# Side-chain substitutions in a minibinder against an SRP54-type GTP-binding domain

A loop phenylalanine stands out in this site, lying among a tyrosine, a proline and several charged side chains. The target is an SRP54-type GTP-binding domain-containing protein from Clostridia, and the binder is a helical miniprotein of 86 residues. All structures and binding outcomes here come from computation rather than measurement.

Target sequence: MDTCVYSFTGHYGSGKTEAAVNFAMKLKRQGRNTALIDLDIVNPFFRSADARELLETLGIRTEIPLYANTNVDVPALTGVMGALIRDEAYDVVLDVGGDDLGAKALGRYREDILSRKKHLQFFVMNPNRPFTKDLPSASRIYDEIEAASGMRCDALVGNTNLLEDTTPEIVLAGLPLLNQLAGQKHVSIAYHAVTEAAADALLKEHGELFREENIIRINRTVKRLF

Starting binder: GRKMTFDELKELFRRYFREEAKKIKKKNLSALQIERAYRKALVKIAEDPEFKKAVKEHEGNKDEFEREVYRQMDKALYEFLKYLRR

This is the structural model for those sequences.
Amino acid sequence: MDTCVYSFTGHYGSGKTEAAVNFAMKLKRQGRNTALIDLDIVNPFFRSADARELLETLGIRTEIPLYANTNVDVPALTGVMGALIRDEAYDVVLDVGGDDLGAKALGRYREDILSRKKHLQFFVMNPNRPFTKDLPSASRIYDEIEAASGMRCDALVGNTNLLEDTTPEIVLAGLPLLNQLAGQKHVSIAYHAVTEAAADALLKEHGELFREENIIRINRTVKRLF
Amino acid sequence: GRKMTFDELKELFRRYFREEAKKIKKKNLSALQIERAYRKALVKIAEDPEFKKAVKEHEGNKDEFEREVYRQMDKALYEFLKYLRR
């Protein structure tokens, strides 16, 4: 089975980092040789030490950009990341920053990504967040990410949540907007990022809409102050 | 010491977002550039001594405090976007 580069894009607060981390764990549990690259230049509330330690304990190679100074407008890039992106021995998961700098940083690796036999760019959205609460707003961010990265988004990842208050009903309520965007952009919803309990309920009660291979199970063992 | 109330947390967020919004008002920014301005305000809040103190003061109710921070972020973002579009 060919390895792939998976780019997790989306707005800030979409849950893309949590989706990317849990997707990397899903790949590792499937026996894949897995790497995670953090392309987010600033994350004031993400506690990368907790996520990195867990991922490396699980055998997932993790690369985080080095900040050489305090200039938050320019992401720190290393040749190690470009080489890892090109390395066909790995499934590579890219956690892309949720602003214009993040999308541009992804674009700097465009040639490395496009050199892979398989590459997929995901647009992660939470329909409950202000930037993606309606179709025009979600579509605008989707288009801006494509323009800034120089690459098309291939599919959506739905992350309809209210944190620990996420229920199957909340996930289902988010589907109309996700389906509208998917239809407008001519893509599919590749994954739903949901809690373990919501995943079990959705699979049992809505198997016509949800299958295990299209679910990213969110594990709360990676703490965030947000 | 007295814990920062959730109303005080709200005012902290509103202050920083209003300051950042004033800097970029009337600029023709993309949605992703507005997201970066939003993130700049969040970085400043994260570095604020009163916010850092509030985080420490709420270690005993960490989950409740985190939910309130998320709620204030959402409210501030809505007002931020509304202010920029006026």

The binder's second helix initially lies against target Tyr12, Asp99, Asp100, Phe131 and Glu144, while its fourth reaches target Arg129, Pro130 and Phe226. Each step is compared with the parent sequence, the best design up to that point. Residues belong to the binder unless marked as the target's.

## Step 1: glutamate in place of Ala31, histidine in place of Leu32, serine in place of Asp74

Predicted affinity falls sharply, and no reliable complex emerges. In the parent, the backbone at 31 and 32 hydrogen-bonds to target Glu144, which a new carboxylate might repel. Histidine also makes the contact with target Ile145 more polar, and serine cannot keep Asp74's salt bridge to target Arg129.

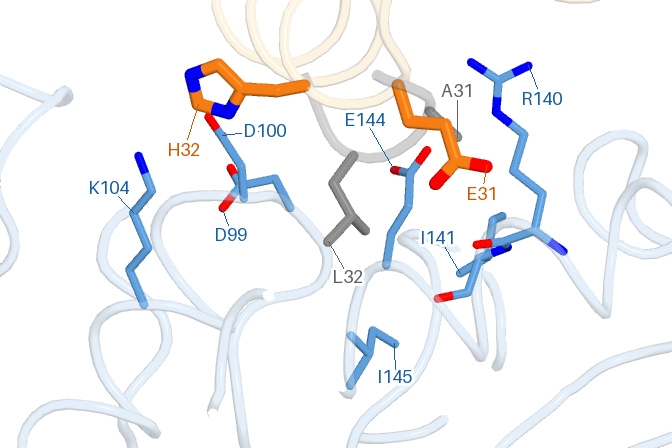
His32 and Glu31 overlaid on the parent's pose near target Asp100, Arg140 and Glu144, with old side chains gray, new ones orange and target residues blue. Only one of the repeated predictions is pictured each time, with dashes for its possible hydrogen bonds; the text counts only contacts that most of the models share.

## Step 2: methionine in place of Ala31, serine in place of Glu35, arginine in place of Glu64

Predicted affinity rises sharply, making this the parent sequence. Met31 keeps alanine's contacts and extends to target Ile141. Ser35 retains the hydrogen bond to the backbone of target Tyr12 and adds one to that of Gly98, while removing a negative charge beside target Asp99. Tyr38 gains contacts with target Arg129 and Phe131. Position 64 has no stable contact either way, so the first two substitutions are the likelier contributors.

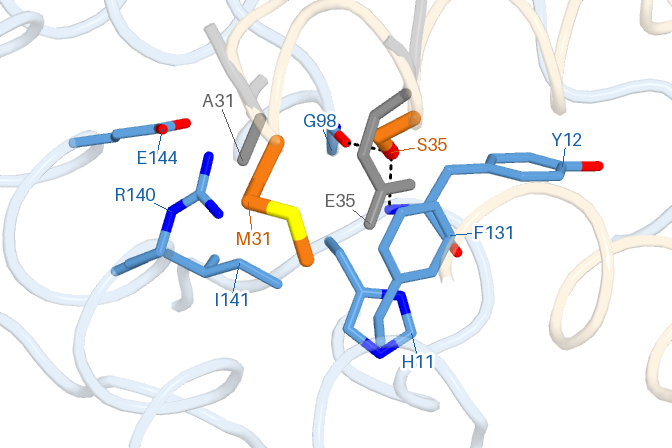
Ser35 and Met31 with target Tyr12, Gly98, Phe131 and Ile141.

## Step 3: alanine in place of Met31, glutamate in place of Ser35, leucine in place of Arg67

A steep fall in predicted affinity follows, with the placement uncertain. The two reversions presumably surrender the contacts just gained, but Arg67's salt bridge to target Asp165 is removed too, so the cause is not isolated.

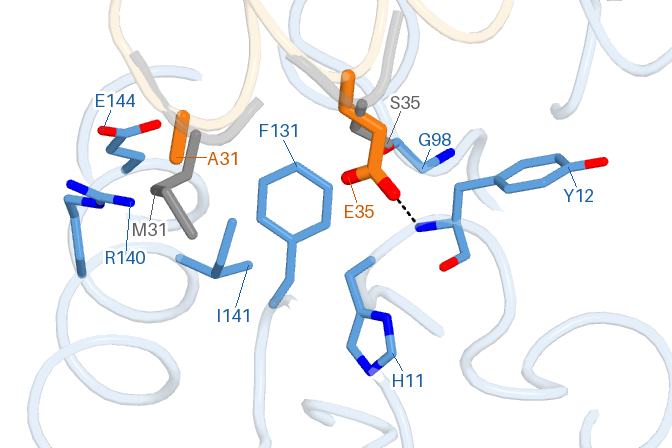
Glu35 and Ala31 with target Tyr12, Gly98 and Ile141.

## Step 4: arginine in place of Gln33, lysine in place of Ser35, tryptophan in place of Arg39

Predicted affinity falls far below the parent's, without a dependable pose. Gln33 rests on target Asp100, and Arg39 pairs with target Asp40 and Asp99. Tryptophan cannot form those salt bridges, and lysine may be too long for serine's place against the target backbone.

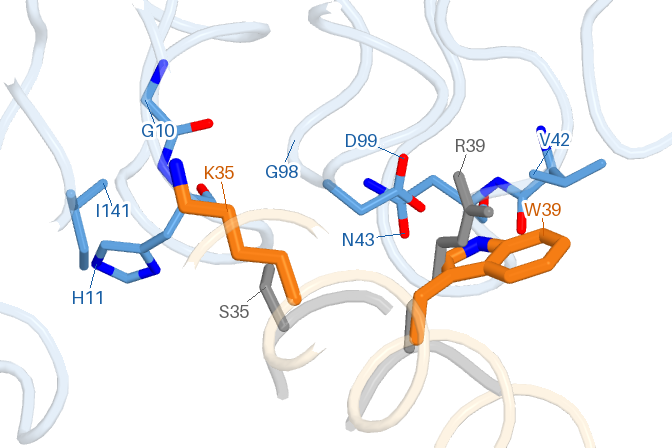
Lys35 and Trp39 overlaid on the parent's pose near target His11, Val42 and Asp99.

## Step 5: threonine in place of Ser35, lysine in place of Arg36, leucine in place of Tyr38

Despite the modest chemical changes, predicted affinity falls sharply and the complex is poorly defined. Threonine's methyl may crowd target Gly98, lysine may pair less well than arginine with target Asp100, and leucine cannot hydrogen-bond to target Arg129.

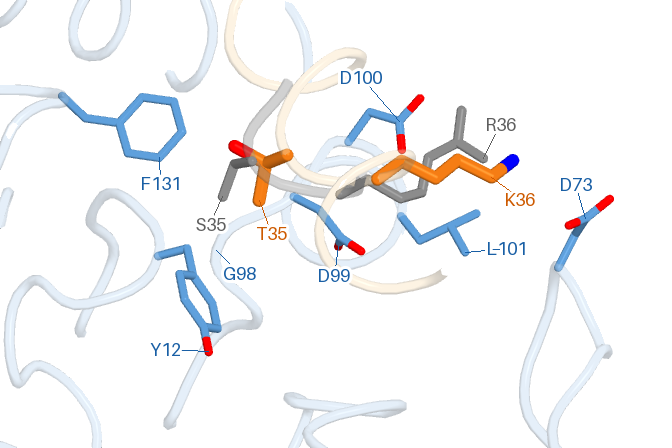
Thr35 and Lys36 with target Tyr12, Gly98 and Asp100.

## Step 6: phenylalanine in place of Leu32, glutamine in place of Asp63

The fall in predicted affinity is large. Phe32 adds contacts with target Gly98 and Ala103, but the backbone hydrogen bond to target Asp100 disappears, perhaps because the ring shifts the helix. Gln63 only grazes target Arg224, Asp63's former salt-bridge partner. Arg39 also lets go of target Asp40.

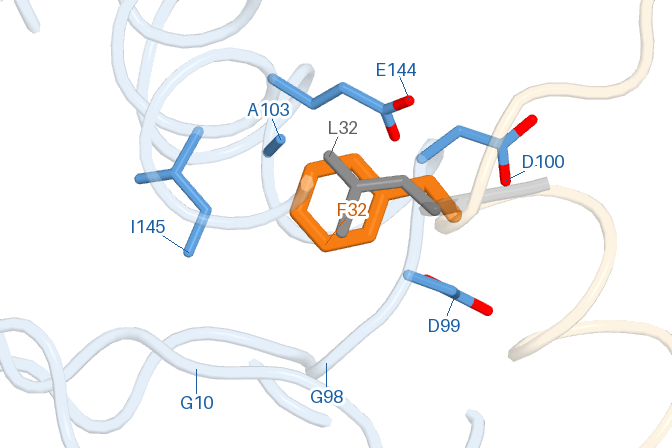
Phe32 among target Gly98, Asp100, Ala103 and Ile145.

## Step 7: histidine in place of Leu32, threonine in place of Val69, lysine in place of Asp74

Predicted affinity falls heavily, leaving no trustworthy pose. Polar side chains replace hydrophobic ones that meet target Ile145 and Phe226, and Lys74 probably turns attraction to target Arg129 into repulsion.

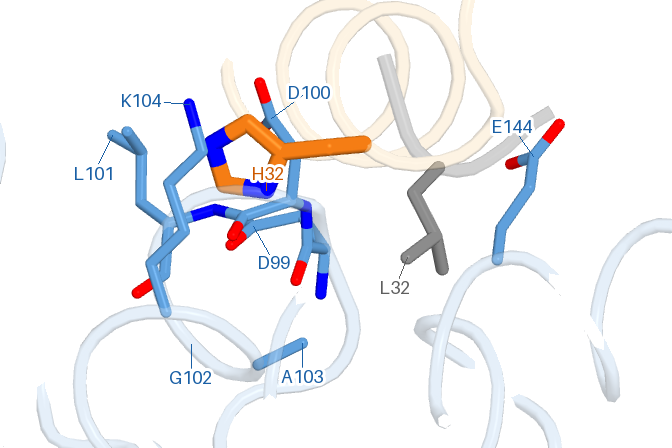
His32 overlaid on the parent's pose near target Asp99, Asp100 and Glu144.

## Step 8: methionine in place of Asp63, glutamine in place of Arg85

Predicted affinity falls, and the binder shifts. Met63 trades the salt bridge with target Arg224 for contact with target Asp50 and Leu225. Gln85 keeps the hydrogen bond to target Ser137, removes a like charge near target Arg140 and gains one to the backbone of target Phe131. These gains may be offset elsewhere, as Met31 leaves target Arg140 and Leu32 leaves target Asp99.

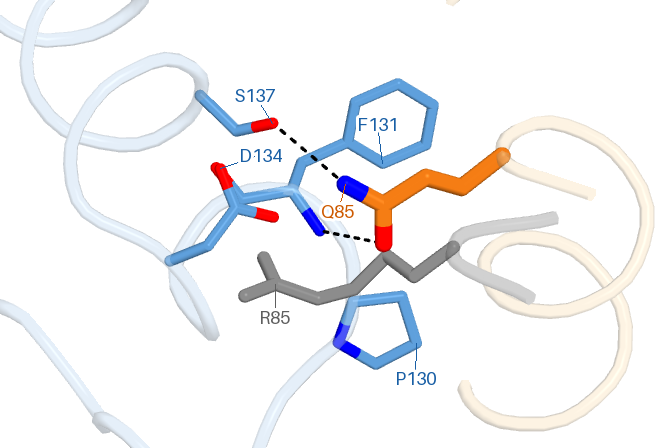
Gln85 with target Pro130, Phe131 and Ser137, the old binder overlaid on the new pose.

## Step 9: leucine in place of Gln33, lysine in place of Val43, proline in place of Asp74

Predicted affinity falls steeply, and the binding mode is unresolved. Proline removes the salt bridge to target Arg129 and probably distorts the fourth helix. Leucine offers target Asp100 no polar partner, while Val43 has only a glancing contact with target Phe45 to lose.

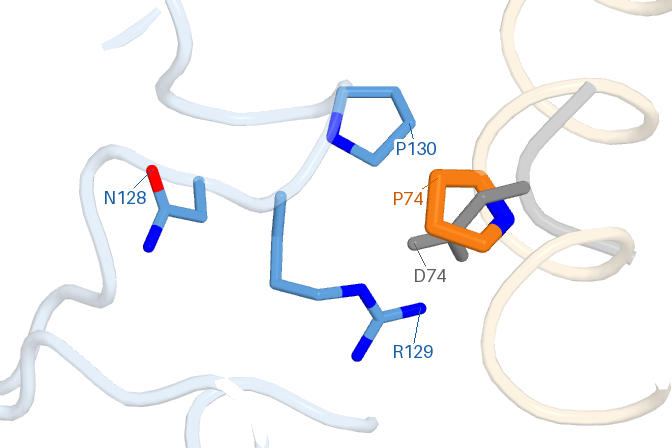
Pro74 overlaid on the parent's pose near target Arg129 and Pro130.

## Step 10: alanine in place of Met31, glutamine in place of Arg36, valine in place of Ile45

Here predicted affinity falls sharply, with no convincing complex. Alanine is too short for methionine's contact with target Ile141, and glutamine lacks the charge to pair with target Asp100. Ile45 has no persistent target contact, so any effect there is probably indirect.

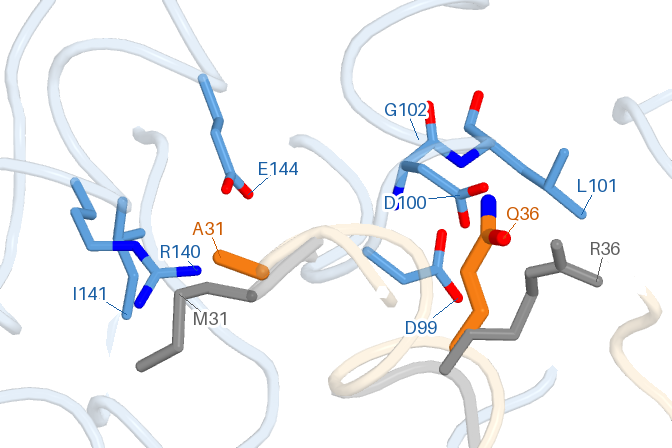
Ala31 and Gln36 overlaid on the parent's pose near target Asp100, Arg140 and Ile141.

## Step 11: glycine in place of Leu32, proline in place of Ser35, tyrosine in place of Phe51

Predicted affinity falls markedly, and the binder finds no well-defined position. Glycine and proline both tend to destabilize helices, and they remove leucine's packing and serine's hydroxyl. Tyrosine adds polarity where Phe51 meets target Phe226.

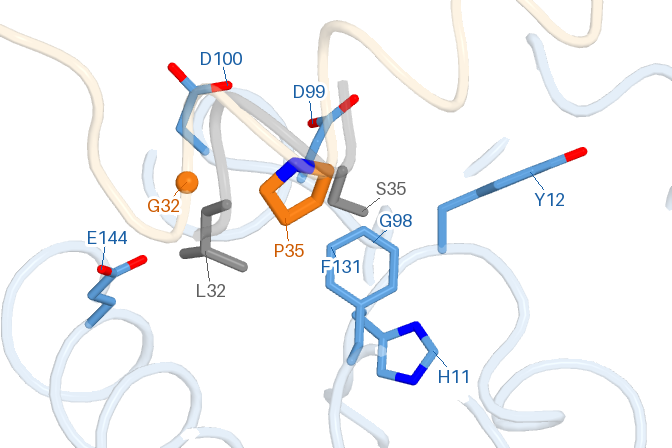
Pro35 and Gly32 overlaid on the parent's pose near target Tyr12, Gly98 and Asp100.

## Step 12: alanine in place of Val55, serine in place of Asp63, lysine in place of Glu66

Predicted affinity is essentially unchanged, and the parent is retained. Salt bridges to target Arg220 and Arg224 vanish, and Ala55 loses touch with target Phe226. However, two negative charges near target Glu164 are gone, Ser63 hydrogen-bonds to it, and Tyr70 settles on target Arg224 and Phe226. The effects may cancel.

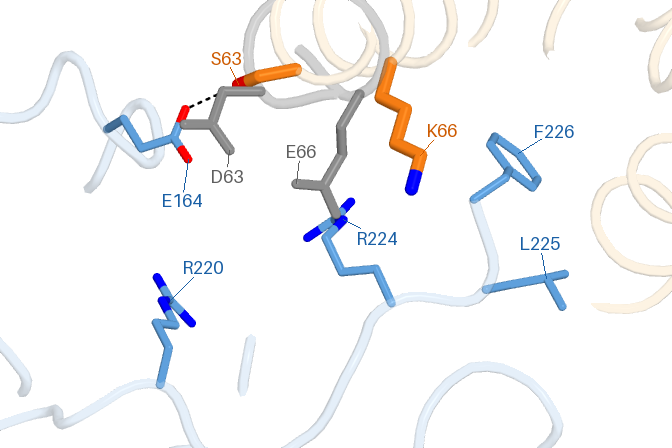
Lys66 and Ser63 with target Glu164, Arg220, Arg224 and Phe226.

## Step 13: glycine in place of Val55, leucine in place of Lys62, valine in place of Leu77

Predicted affinity falls. Leu62 gains packing on target Arg224 and Phe226 as Gly55 largely withdraws from the latter. The shorter Val77 keeps target Phe131 but loses Pro130. Ser35 also exchanges its bonds to the target backbone for one to target His11, suggesting a disturbed central fit.

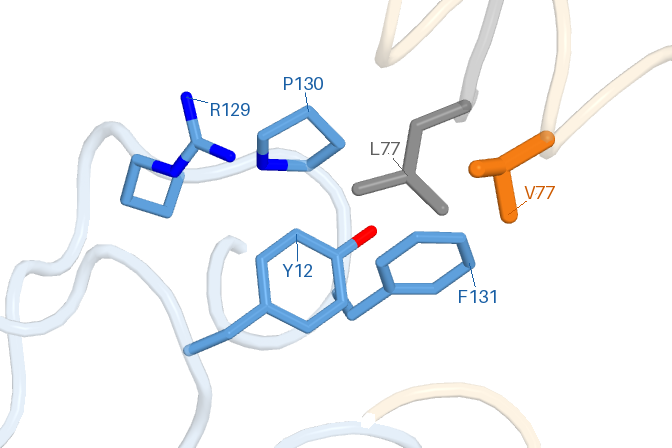
Val77 with target Pro130 and Phe131.

## Step 14: phenylalanine in place of Tyr38, threonine in place of Val55, phenylalanine in place of Leu81

The result is a fall in predicted affinity. Phe38 stays on target Tyr12 but loses target Phe131 and the hydrogen bond to target Arg129, suggesting that the hydroxyl helps position the ring. Thr55 leaves target Phe226, while Phe81 keeps leucine's partners, target Pro130 and Phe131.

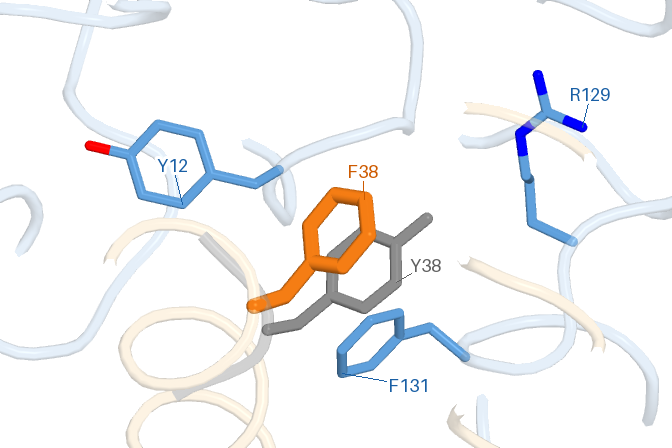
Phe38 with target Tyr12, Arg129 and Phe131.

## Step 15: threonine in place of Ser30, valine in place of Ala76

Predicted affinity rises, and the variant becomes the parent sequence. Thr30, in the loop before the second helix, packs against target Glu144, which serine only brushes. Position 76 has no lasting target contact. The contacts explain the gain only partly, since Tyr38 leaves target Phe131 and Leu32 loses its backbone bond to target Asp100, showing that bond to be dispensable.

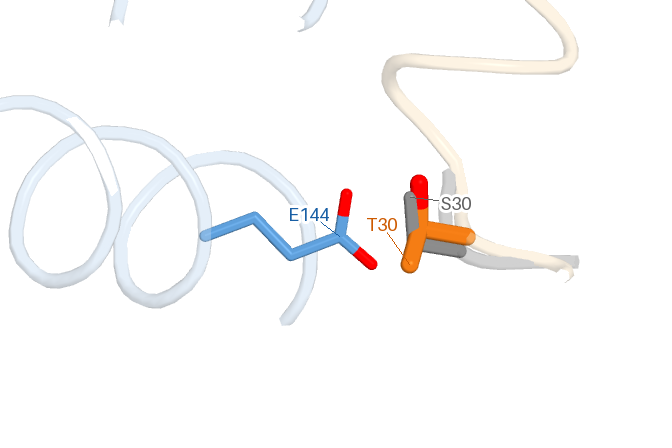
Thr30 beside target Glu144.

## Step 16: valine in place of Leu42, leucine in place of Arg67, serine in place of Tyr78

Predicted affinity rises, and all three substitutions are kept. Leu67 exchanges a salt bridge to target Asp165 for packing that includes target Leu163, while Arg64 now pairs with target Glu164 and Asp165. This may outweigh Val42's loss of target Leu225 and Ser78's reduced contact with target Pro130. Tyr38 regains target Phe131. Leu67 is thus tolerated here, despite its presence in step 3.

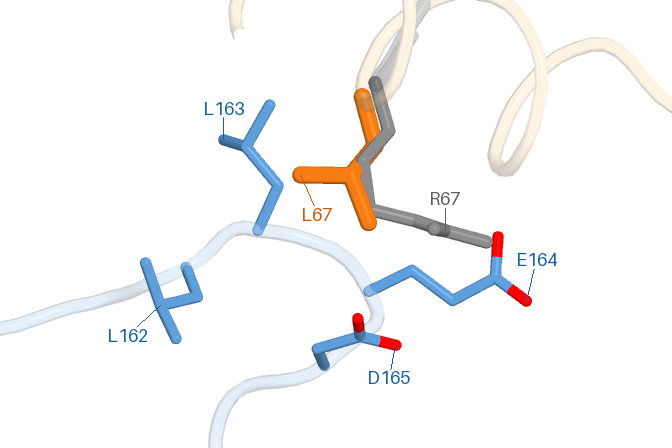
Leu67 with target Leu163, Glu164 and Asp165.

## The final design and the target's preferences

The step 16 variant is the best overall, with a confidently modelled interface and predicted affinity far above the starting binder's.

Final binder: GRKMTFDELKELFRRYFREEAKKIKKKNLTMLQISRAYRKAVVKIAEDPEFKKAVKEHEGNKDRFELEVYRQMDKVLSEFLKYLRR

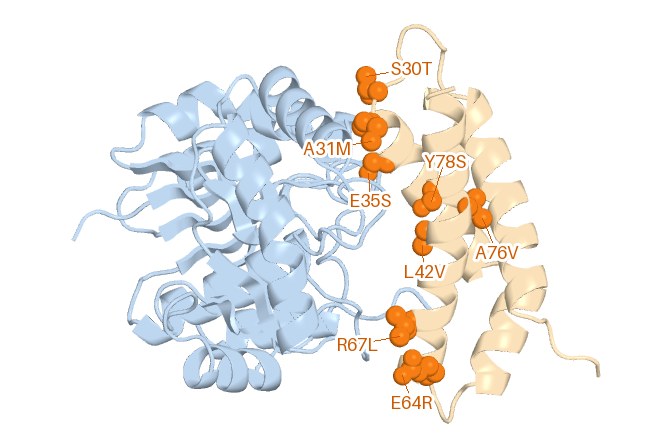
The final complex, with the target pale blue, the binder pale orange and side chains that differ from the start as orange spheres.

Because substitutions come in groups, individual preferences remain inferences. The predictions favor a second helix with methionine at 31 and leucine at 32 against target Ile141 and Ile145, and a small serine at 35 bonding to the target backbone. Arginines at 36 and 39 complement target Asp100 and Asp99, and tyrosine at 38 links target Tyr12, Arg129 and Phe131.

On the fourth helix, they favor leucines at 77 and 81 over target Pro130 and Phe131, and aspartate at 74 opposite target Arg129. Leucine at 67 and arginine at 64 suit the target's Leu163 to Asp165 loop. Hydrophobic residues at 51, 55 and 69 cover target Phe226, although the nearby salt bridges from 63 and 66 appear replaceable.

The predictions argue against aromatic residues at 32, larger side chains at 35, losing the arginines at 36 and 39 or the acid at 74, and glycine or proline within the binding helices.